# Reading a nanobody interface on a helical target

An arginine, with its long stalk and charged tip, sits among polar and hydrophobic neighbours on a mostly helical face of our target, a thiamine-binding protein domain-containing protein. What should a nanobody offer such a surface?

The target sequence, possibly a single domain, is: MANALVSIQILPRTPEGESVIPYVDRAIDIIKASGVPYRVAPLETTMEGELGALLAVVQQMNEAMTELGCPSVISQIKIYYNPGEGASMDRLLEKYPDGR

The starting nanobody is: EVQLVESGGGLVQPGGSLTLSCAASGFIIDRRFMAWYRQAPGKKRELVAGIYGPYIIRYMDSVKGRFTISRDNAKNSVYLQMNSLRAEDTAVYYCATERDIKYGRSGFDNLDLWGQGTLVTVSS

Predicted starting complex, target first:
């Protein structure tokens, strides 16, 4: 059962000042590969799962940026952690189908 | 020249075990999407297990608890330990990875370097 939501906005500095979008694409594909439920939004991507597993994904997203040649990366992260009642994006959003 | 070479396939009884190996040459496997796929005759190739970096491991549902993917960076190899084998596991097993680490689309679904495959037959 998921005990956390972790959101991340990954903000790599690109090697030649080019668009961040393809770099972010690889970071999101790391999330997809992990198999955790996730939701891409305009400013951040939210993941749902066990907190330690989600933070391991965050670590690898940041490391992937430097492996691609980014000299630095800023990640803005929010954590909701509830080991007692658990965490669910679907339940938090059930009143707003279509995100409205 | 870059390539992947699978080994370890063979004939095994139901309930048995096999270890498949995938040796990479011409590149370093660290921080690449690496995966085992399988294809039974007349069926589509399907992802069996994937590994990315030290923490990301994914399995198809029917093999969870029976198969374990692992890697050894010193030997530049990926392994698939297959336990409790069943007749439906009979297939050619392929090791696959991304040919280059590049930004853009990636993941276990976008692999473009494939080995030749190794046959696993599970029968009495």
């Amino acid at each position: 059962m998921a005990n956390a939501l972790v959101s991340i906005q990954i903000l790599p500095r690109t090697p030649e000042g080019e668009s961040v979008i393809p770099y972010v694409d690889r970071a999101i594909d790391i999330i997809k590969a992990s198999g955790v439920p996730y939701r891409v939004a305009p400013l951040e991507t939210t993941m749902e799962g066990e907190l330690g597993a989600l933070l391991a994904v965050v670590q690898q997203m940041n490391e992937a940026m430097t492996e691609l040649g980014c000299p630095s990366v800023i990640s803005q992260i929010k954590i909701y952690y509830n080991p007692g009642e658990g965490a669910s994006m679907d339940r938090l959003l059930e009143k707003y189908p279509d995100g409205r | 020249e870059v390539q992947l070479v699978e080994s370890g396939g063979g004939l095994v009884q139901p309930g048995g075990s096999l270890t498949l190996s995938c040796a990479a040459s011409g590149f370093i496997i660290d921080r690449r999407f690496m995966a085992w796929y399988r294809q039974a005759p007349g069926k589509k190739r399907e992802l069996v297990a994937g590994i990315y970096g030290p923490y990301i491991i994914r399995y198809m549902d029917s093999v969870k608890g029976r198969f374990t993917i692992s890697r050894d960076n010193a030997k530049n190899s990926v392994y698939l330990q297959m336990n409790s084998l069943r007749a439906e596991d009979t297939a050619v097993y392929y090791c696959a990875t991304e040919r280059d680490i590049k930004y853009g689309r990636s993941g276990f679904d976008n692999l473009d370097l494939w080995g030749q495959g190794t046959l696993v037959t599970v029968s009495s």

Every structure here, and every gain, loss or tie, is computed rather than measured. Numbering runs sequentially along each chain, without an antibody scheme. Each round mutates the baseline, our best design so far, within the binding loops CDR1, CDR2 and CDR3. The first baseline has no reliably predicted pose.

## The CDR2 and CDR3 loops

Would P54K hurt the binder's grip on the target? No, it greatly improves the predicted grip. A pose emerges in which the backbone of K54, in CDR2, hydrogen-bonds to target Q60. Proline restricts the backbone and lacks an amide hydrogen, so removing it may matter more than adding lysine. P54K joins the baseline.

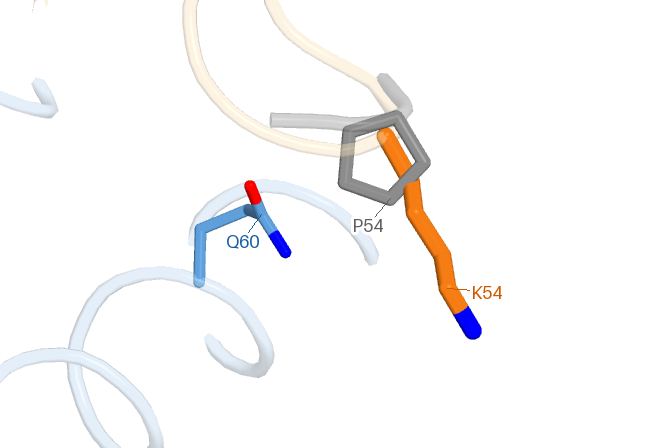
P54K beside target Q60, with the old side chain gray, the new one orange and target residues blue. Each close-up shows one of several predicted models, with close polar atoms joined by dashes; only those that persist from model to model count as bonds in the text.

Is the F108R variant a poorer binder than the baseline? Yes, it is predicted to be far poorer. F108, in CDR3, rests against target A33, and with arginine no dependable pose remains. An alanine's methyl group presumably suits a ring better than a charge, so we keep F108.

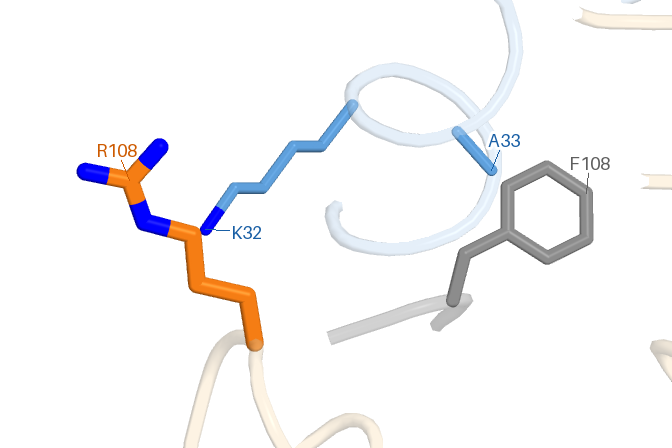
F108R laid onto the earlier pose, near target K32 and A33.

Does I56N favour binding or disfavour it? It strongly disfavours modelled binding. I56, in CDR2, nestles among target A33, S34, V57 and Q60, whereas the variant cannot be placed reliably. Asparagine is similar in size, so its polarity is the likely problem. I56 stays.

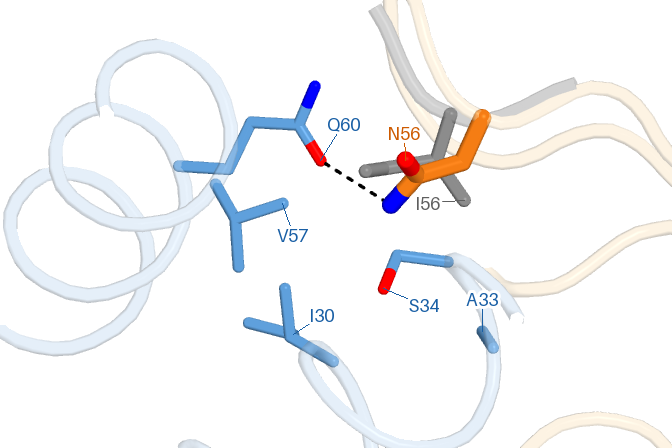
I56N among target I30, A33, S34, V57 and Q60.

Does Y103W/D109N damage binding? It does: predicted binding suffers badly, and the pose becomes uncertain. In the baseline's CDR3, Y103 has no persistent target contact, while D109 forms a salt bridge with target K32. Either the larger ring or the lost charge could be responsible, and neither mutation is kept.

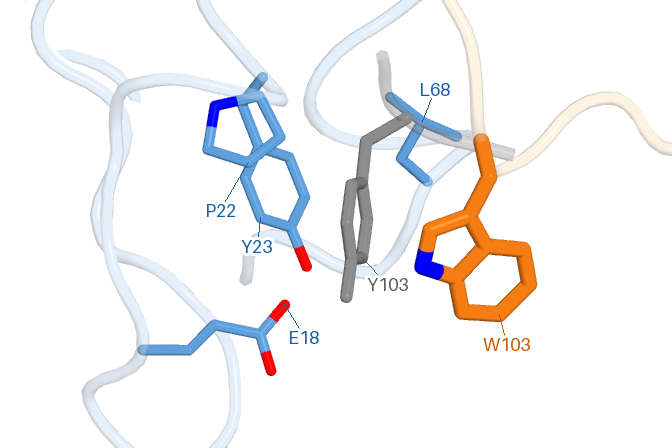
Y103W laid onto the earlier pose, near target E18, P22, Y23 and L68.

Could you say whether G53S/R58Y is a favourable change? It is predicted to be very unfavourable. In CDR2, G53 grazes target Q60 and R58 hydrogen-bonds to the backbone of target K32. The double mutant has no trustworthy pose, and we drop it without knowing how to divide the blame.

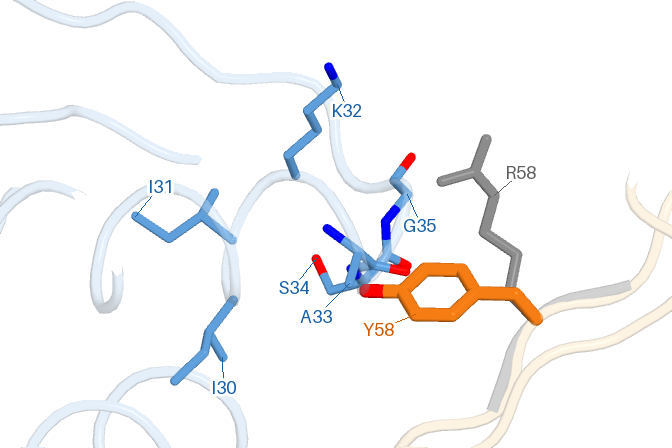
R58Y laid onto the earlier pose, along target I30 through G35.

Would R58F alone hurt the grip? Yes, it sharply weakens computed binding. Phenylalanine cannot supply arginine's hydrogen bond to the target K32 backbone, and no clear pose survives. An aromatic ring seems ill suited to this spot, so R58 remains.

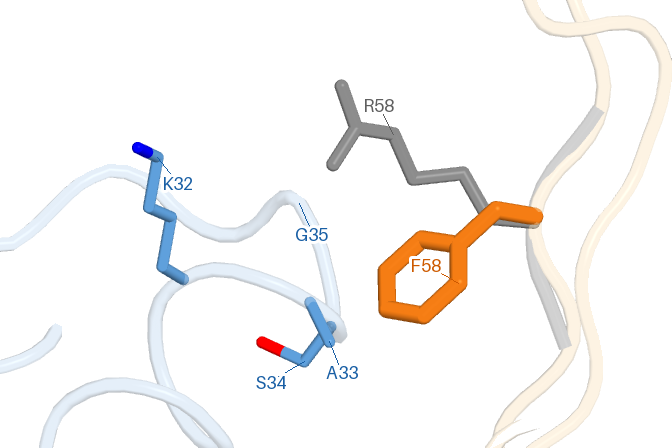
R58F laid onto the earlier pose, near target K32, A33, S34 and G35.

Is the G53D variant a poorer binder? Yes, far poorer in the prediction. Glycine only brushes target Q60, yet aspartate leaves the binder without a convincing placement. The loop may need glycine's smallness or its unusual backbone angles, and we retain it.

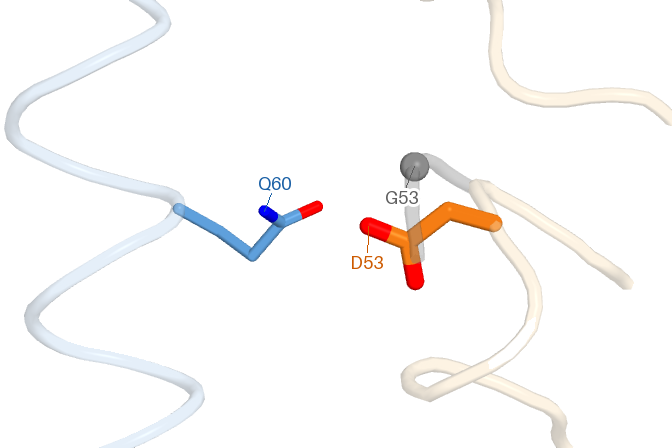
G53D laid onto the earlier pose, beside target Q60.

## Around target R26 and D29

Does F33H favour binding or disfavour it? It heavily disfavours predicted binding. F33, in CDR1, lies across target R26, I30 and A33, while histidine yields no reliable pose. Its smaller, more polar ring probably covers this patch poorly. F33 stays.

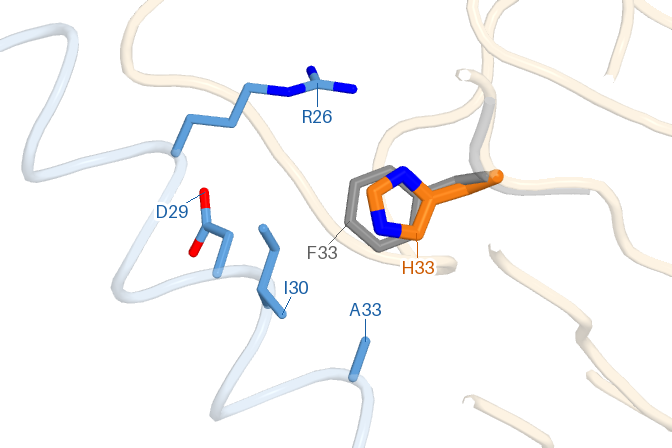
F33H laid onto the earlier pose, facing target R26, D29, I30 and A33.

Does I101R damage binding? It doesn't; modelled binding is about the same. I101, in CDR3, leans on target R26. Arginine does too, adding a backbone hydrogen bond there and reaching target L68, while binder R58 shifts its hydrogen bond from target K32 to A33. Extra contacts need not mean a better design, and the baseline is unchanged.

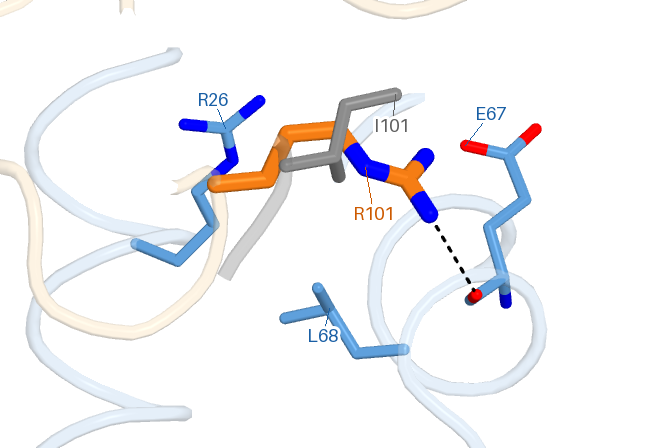
I101R with target R26, E67 and L68.

Would you call S106G a favourable change? Yes, it is predicted to be favourable. This CDR3 position keeps its backbone hydrogen bond to target D29, and binder R58 now meets target A33 and bonds to its backbone. Glycine may let the loop settle more comfortably. S106G is carried forward.

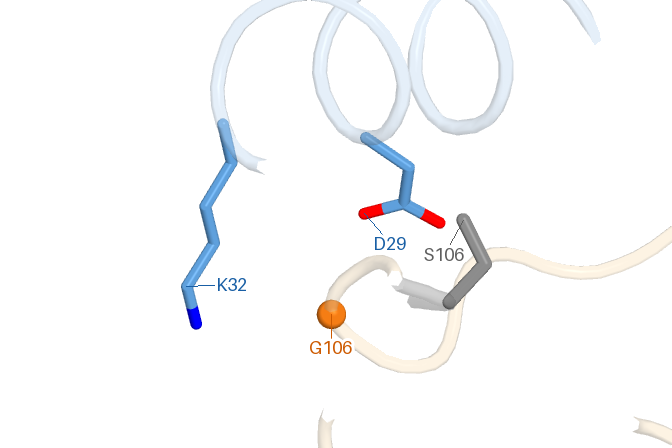
S106G near target D29 and K32, with the old binder laid onto the new pose.

Would R31K/R105K hurt the grip? No, it is expected to improve it. In CDR1, K31 preserves arginine's backbone hydrogen bond to target R26 and contact with E67, and adds a hydrogen bond to the E67 backbone. In CDR3, K105 merely skims target D29, where R105 makes a backbone hydrogen bond.

Elsewhere, binder Y52 gains contact with target Q60, binder Y55 a hydrogen bond to target Q59, and binder K102 a backbone hydrogen bond to target R26. We cannot credit either lysine alone, and both enter the baseline.

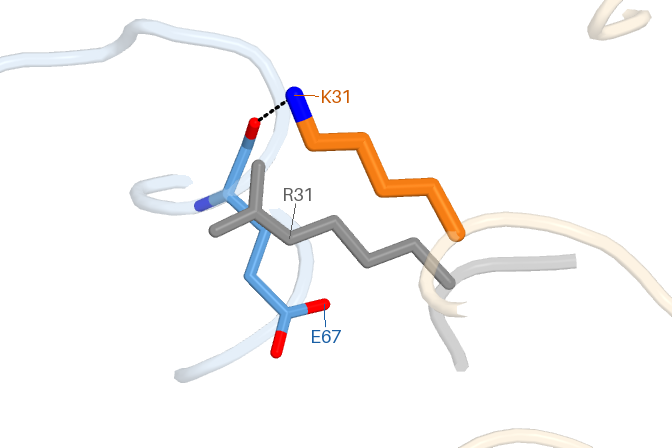
R31K beside target E67.

## CDR2 and neighbouring CDR1

Is the I56V variant a poorer binder? No, it is predicted to be roughly equivalent. Valine still meets target A33, S34 and Q60, though it loses isoleucine's reach to I30 and V57. Set beside I56N, this suggests that hydrophobicity matters more than exact length. The baseline keeps I56.

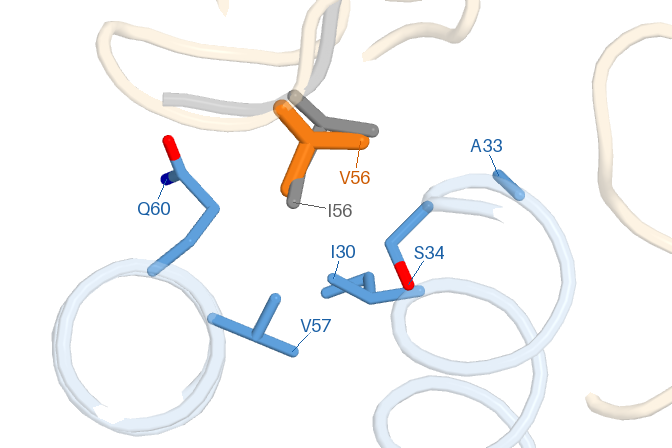
I56V among target I30, A33, S34, V57 and Q60.

Does R32K, in the binder's CDR1, favour binding or disfavour it? Neither, the prediction suggests. Both side chains are positive, and either residue only grazes target R26. Binder K31 loses its close fit against target E67 at no evident cost. We stay with R32.

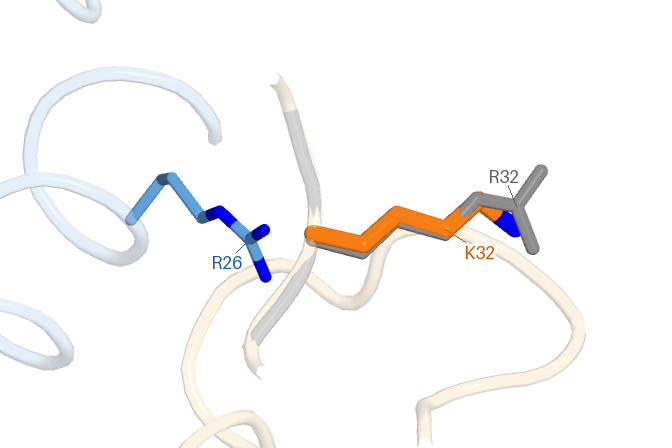
Binder mutation R32K beside target R26.

Does R58Q damage binding? It doesn't; computed binding holds steady. R58 lies along target A33, S34 and G35 and hydrogen-bonds to the A33 backbone. Glutamine exchanges these contacts for a bond to the S34 backbone. Recalling R58F, we can infer that a flexible hydrogen-bond donor suffices even without charge. R58 remains in the baseline.

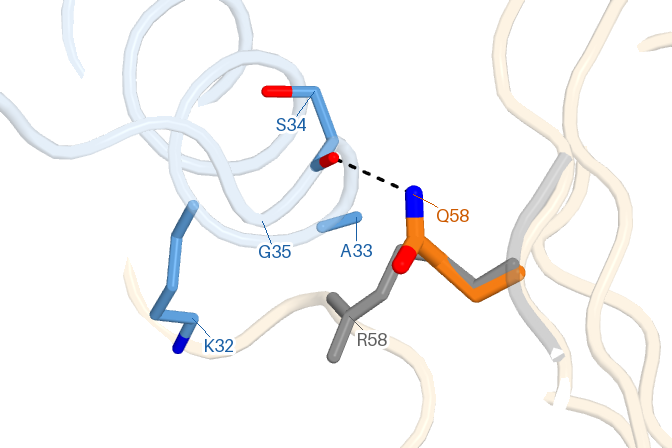
R58Q along target K32, A33, S34 and G35.

Could you say whether G53A/Y55T is favourable? It is computed to be very unfavourable, with no dependable pose. Y55, in CDR2, covers target A56, Q59 and Q60, with a hydrogen bond to Q59 and a backbone one to Q60. Threonine lacks that reach, and alanine may crowd the loop where G53 brushes the target. Either could explain the loss, and neither is kept.

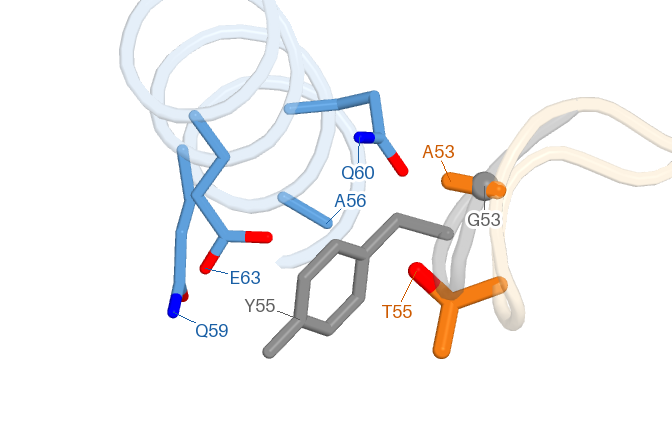
G53A/Y55T laid onto the earlier pose, near target A56, Q59, Q60 and E63.

Would Y55N hurt the grip? Yes, it weakens predicted binding. Asparagine only skims target A56 and Q60 and loses tyrosine's hydrogen bonds. Farther away, binder I101 parts from target L68, and binder G106 loses its backbone bond to target K32. The broad ring seems to help seat the whole binder, so Y55 stays.

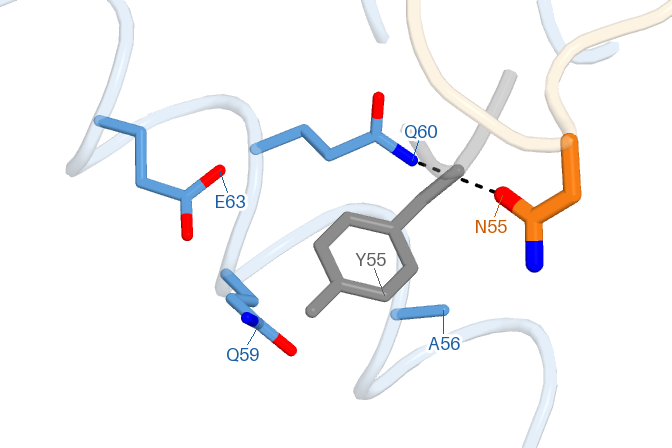
Y55N near target A56, Q59, Q60 and E63.

## Across the helical face

Is the G106K variant a poorer binder? Yes, it is modelled as far poorer. Glycine makes backbone hydrogen bonds to target D29 and K32, and lysine retains only the former. Binder K31, Y52 and Y55 also lose the contacts gained with R31K/R105K. New interactions, including a salt bridge from binder K102 to target E18, do not compensate. A long side chain probably displaces the loop, and we keep G106.

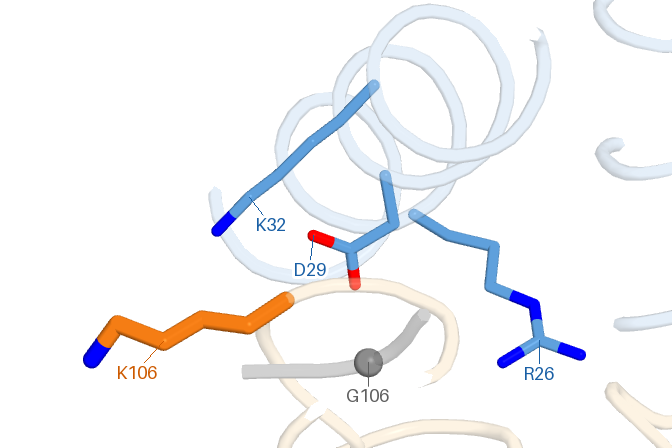
G106K with target R26, D29 and K32.

Does F33E favour binding or disfavour it? It strongly disfavours computed binding. The ring presses against target R26, D29, I30 and A33, whereas glutamate hardly reaches R26, D29 and A33. Binder R58 also slips from target A33 and S34, bonding to the K32 backbone instead. As with histidine, lost hydrophobic surface is a plausible cause. F33 is retained.

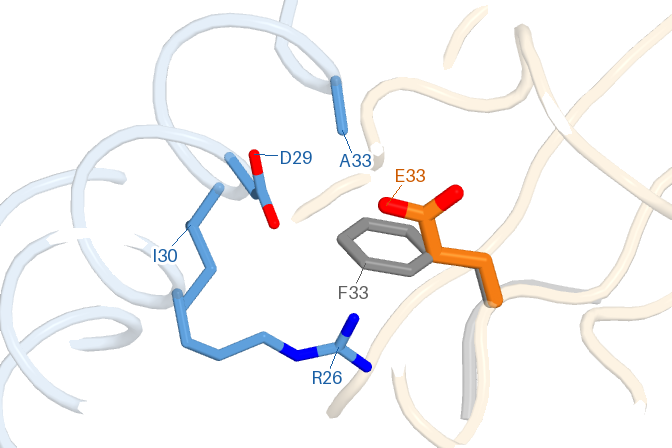
F33E facing target R26, D29, I30 and A33.

Does Y52F/G53R damage binding? It does; predicted binding suffers greatly, and no reliable pose is found. Y52, in CDR2, sits against target I30, Q60 and A64. Phenylalanine removes its hydroxyl, while arginine adds bulk where G53 grazes target Q60. The other G53 variants cast suspicion on the arginine, but this round cannot separate the mutations. Both are dropped.

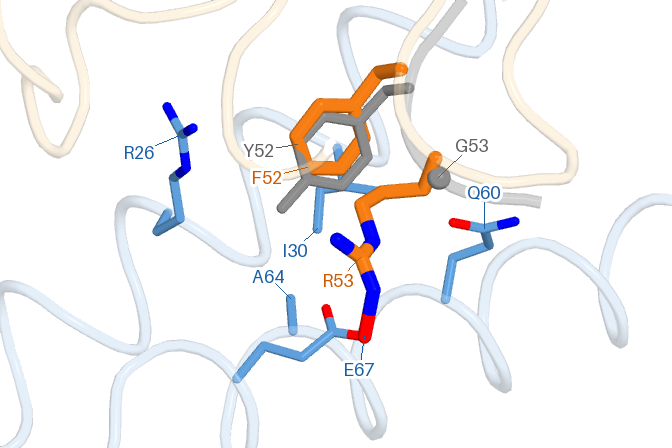
Y52F/G53R laid onto the earlier pose, near target R26, I30, Q60, A64 and E67.

## The whole interface

The best design carries R31K/P54K/R105K/S106G. It has a confidently modelled interface and is predicted to bind far better than the start.

Its sequence is: EVQLVESGGGLVQPGGSLTLSCAASGFIIDKRFMAWYRQAPGKKRELVAGIYGKYIIRYMDSVKGRFTISRDNAKNSVYLQMNSLRAEDTAVYYCATERDIKYGKGGFDNLDLWGQGTLVTVSS

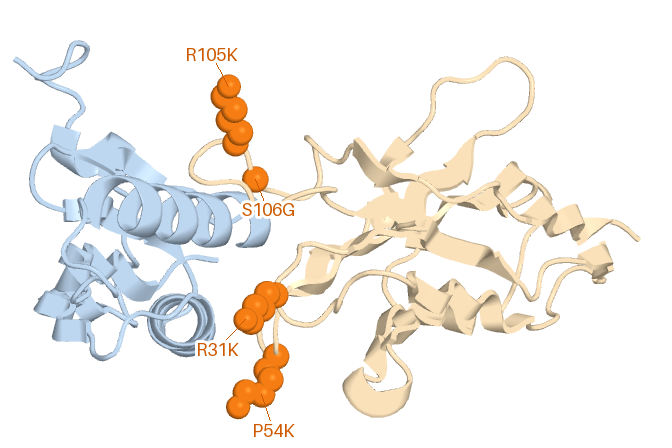
The final complex, with the target pale blue, the binder pale orange and side chains that differ from the start as orange spheres.

So what does this target want? The predictions favour hydrophobic cover around target I30 and A33, supplied by binder F33, Y52, I56 and F108, with valine acceptable at 56. Near target Q59 and Q60, they favour tyrosine at binder position 55 and lysine over proline at 54. Binder position 58 suits a flexible donor, arginine or glutamine, that can reach the target's backbone.

In the final model, target R26 forms a salt bridge with binder E98 and is flanked by binder I101 and Y103, while target D29 takes backbone hydrogen bonds from binder G104 and G106. Lysines at binder positions 31 and 105 are favoured as a pair.

On the binder, the predictions argue against polar or charged replacements at 33, 56 and 108, a short side chain at 55, an aromatic ring at 58, and the Y103W/D109N combination. At 53 and 106, they favour glycine over every alternative tried.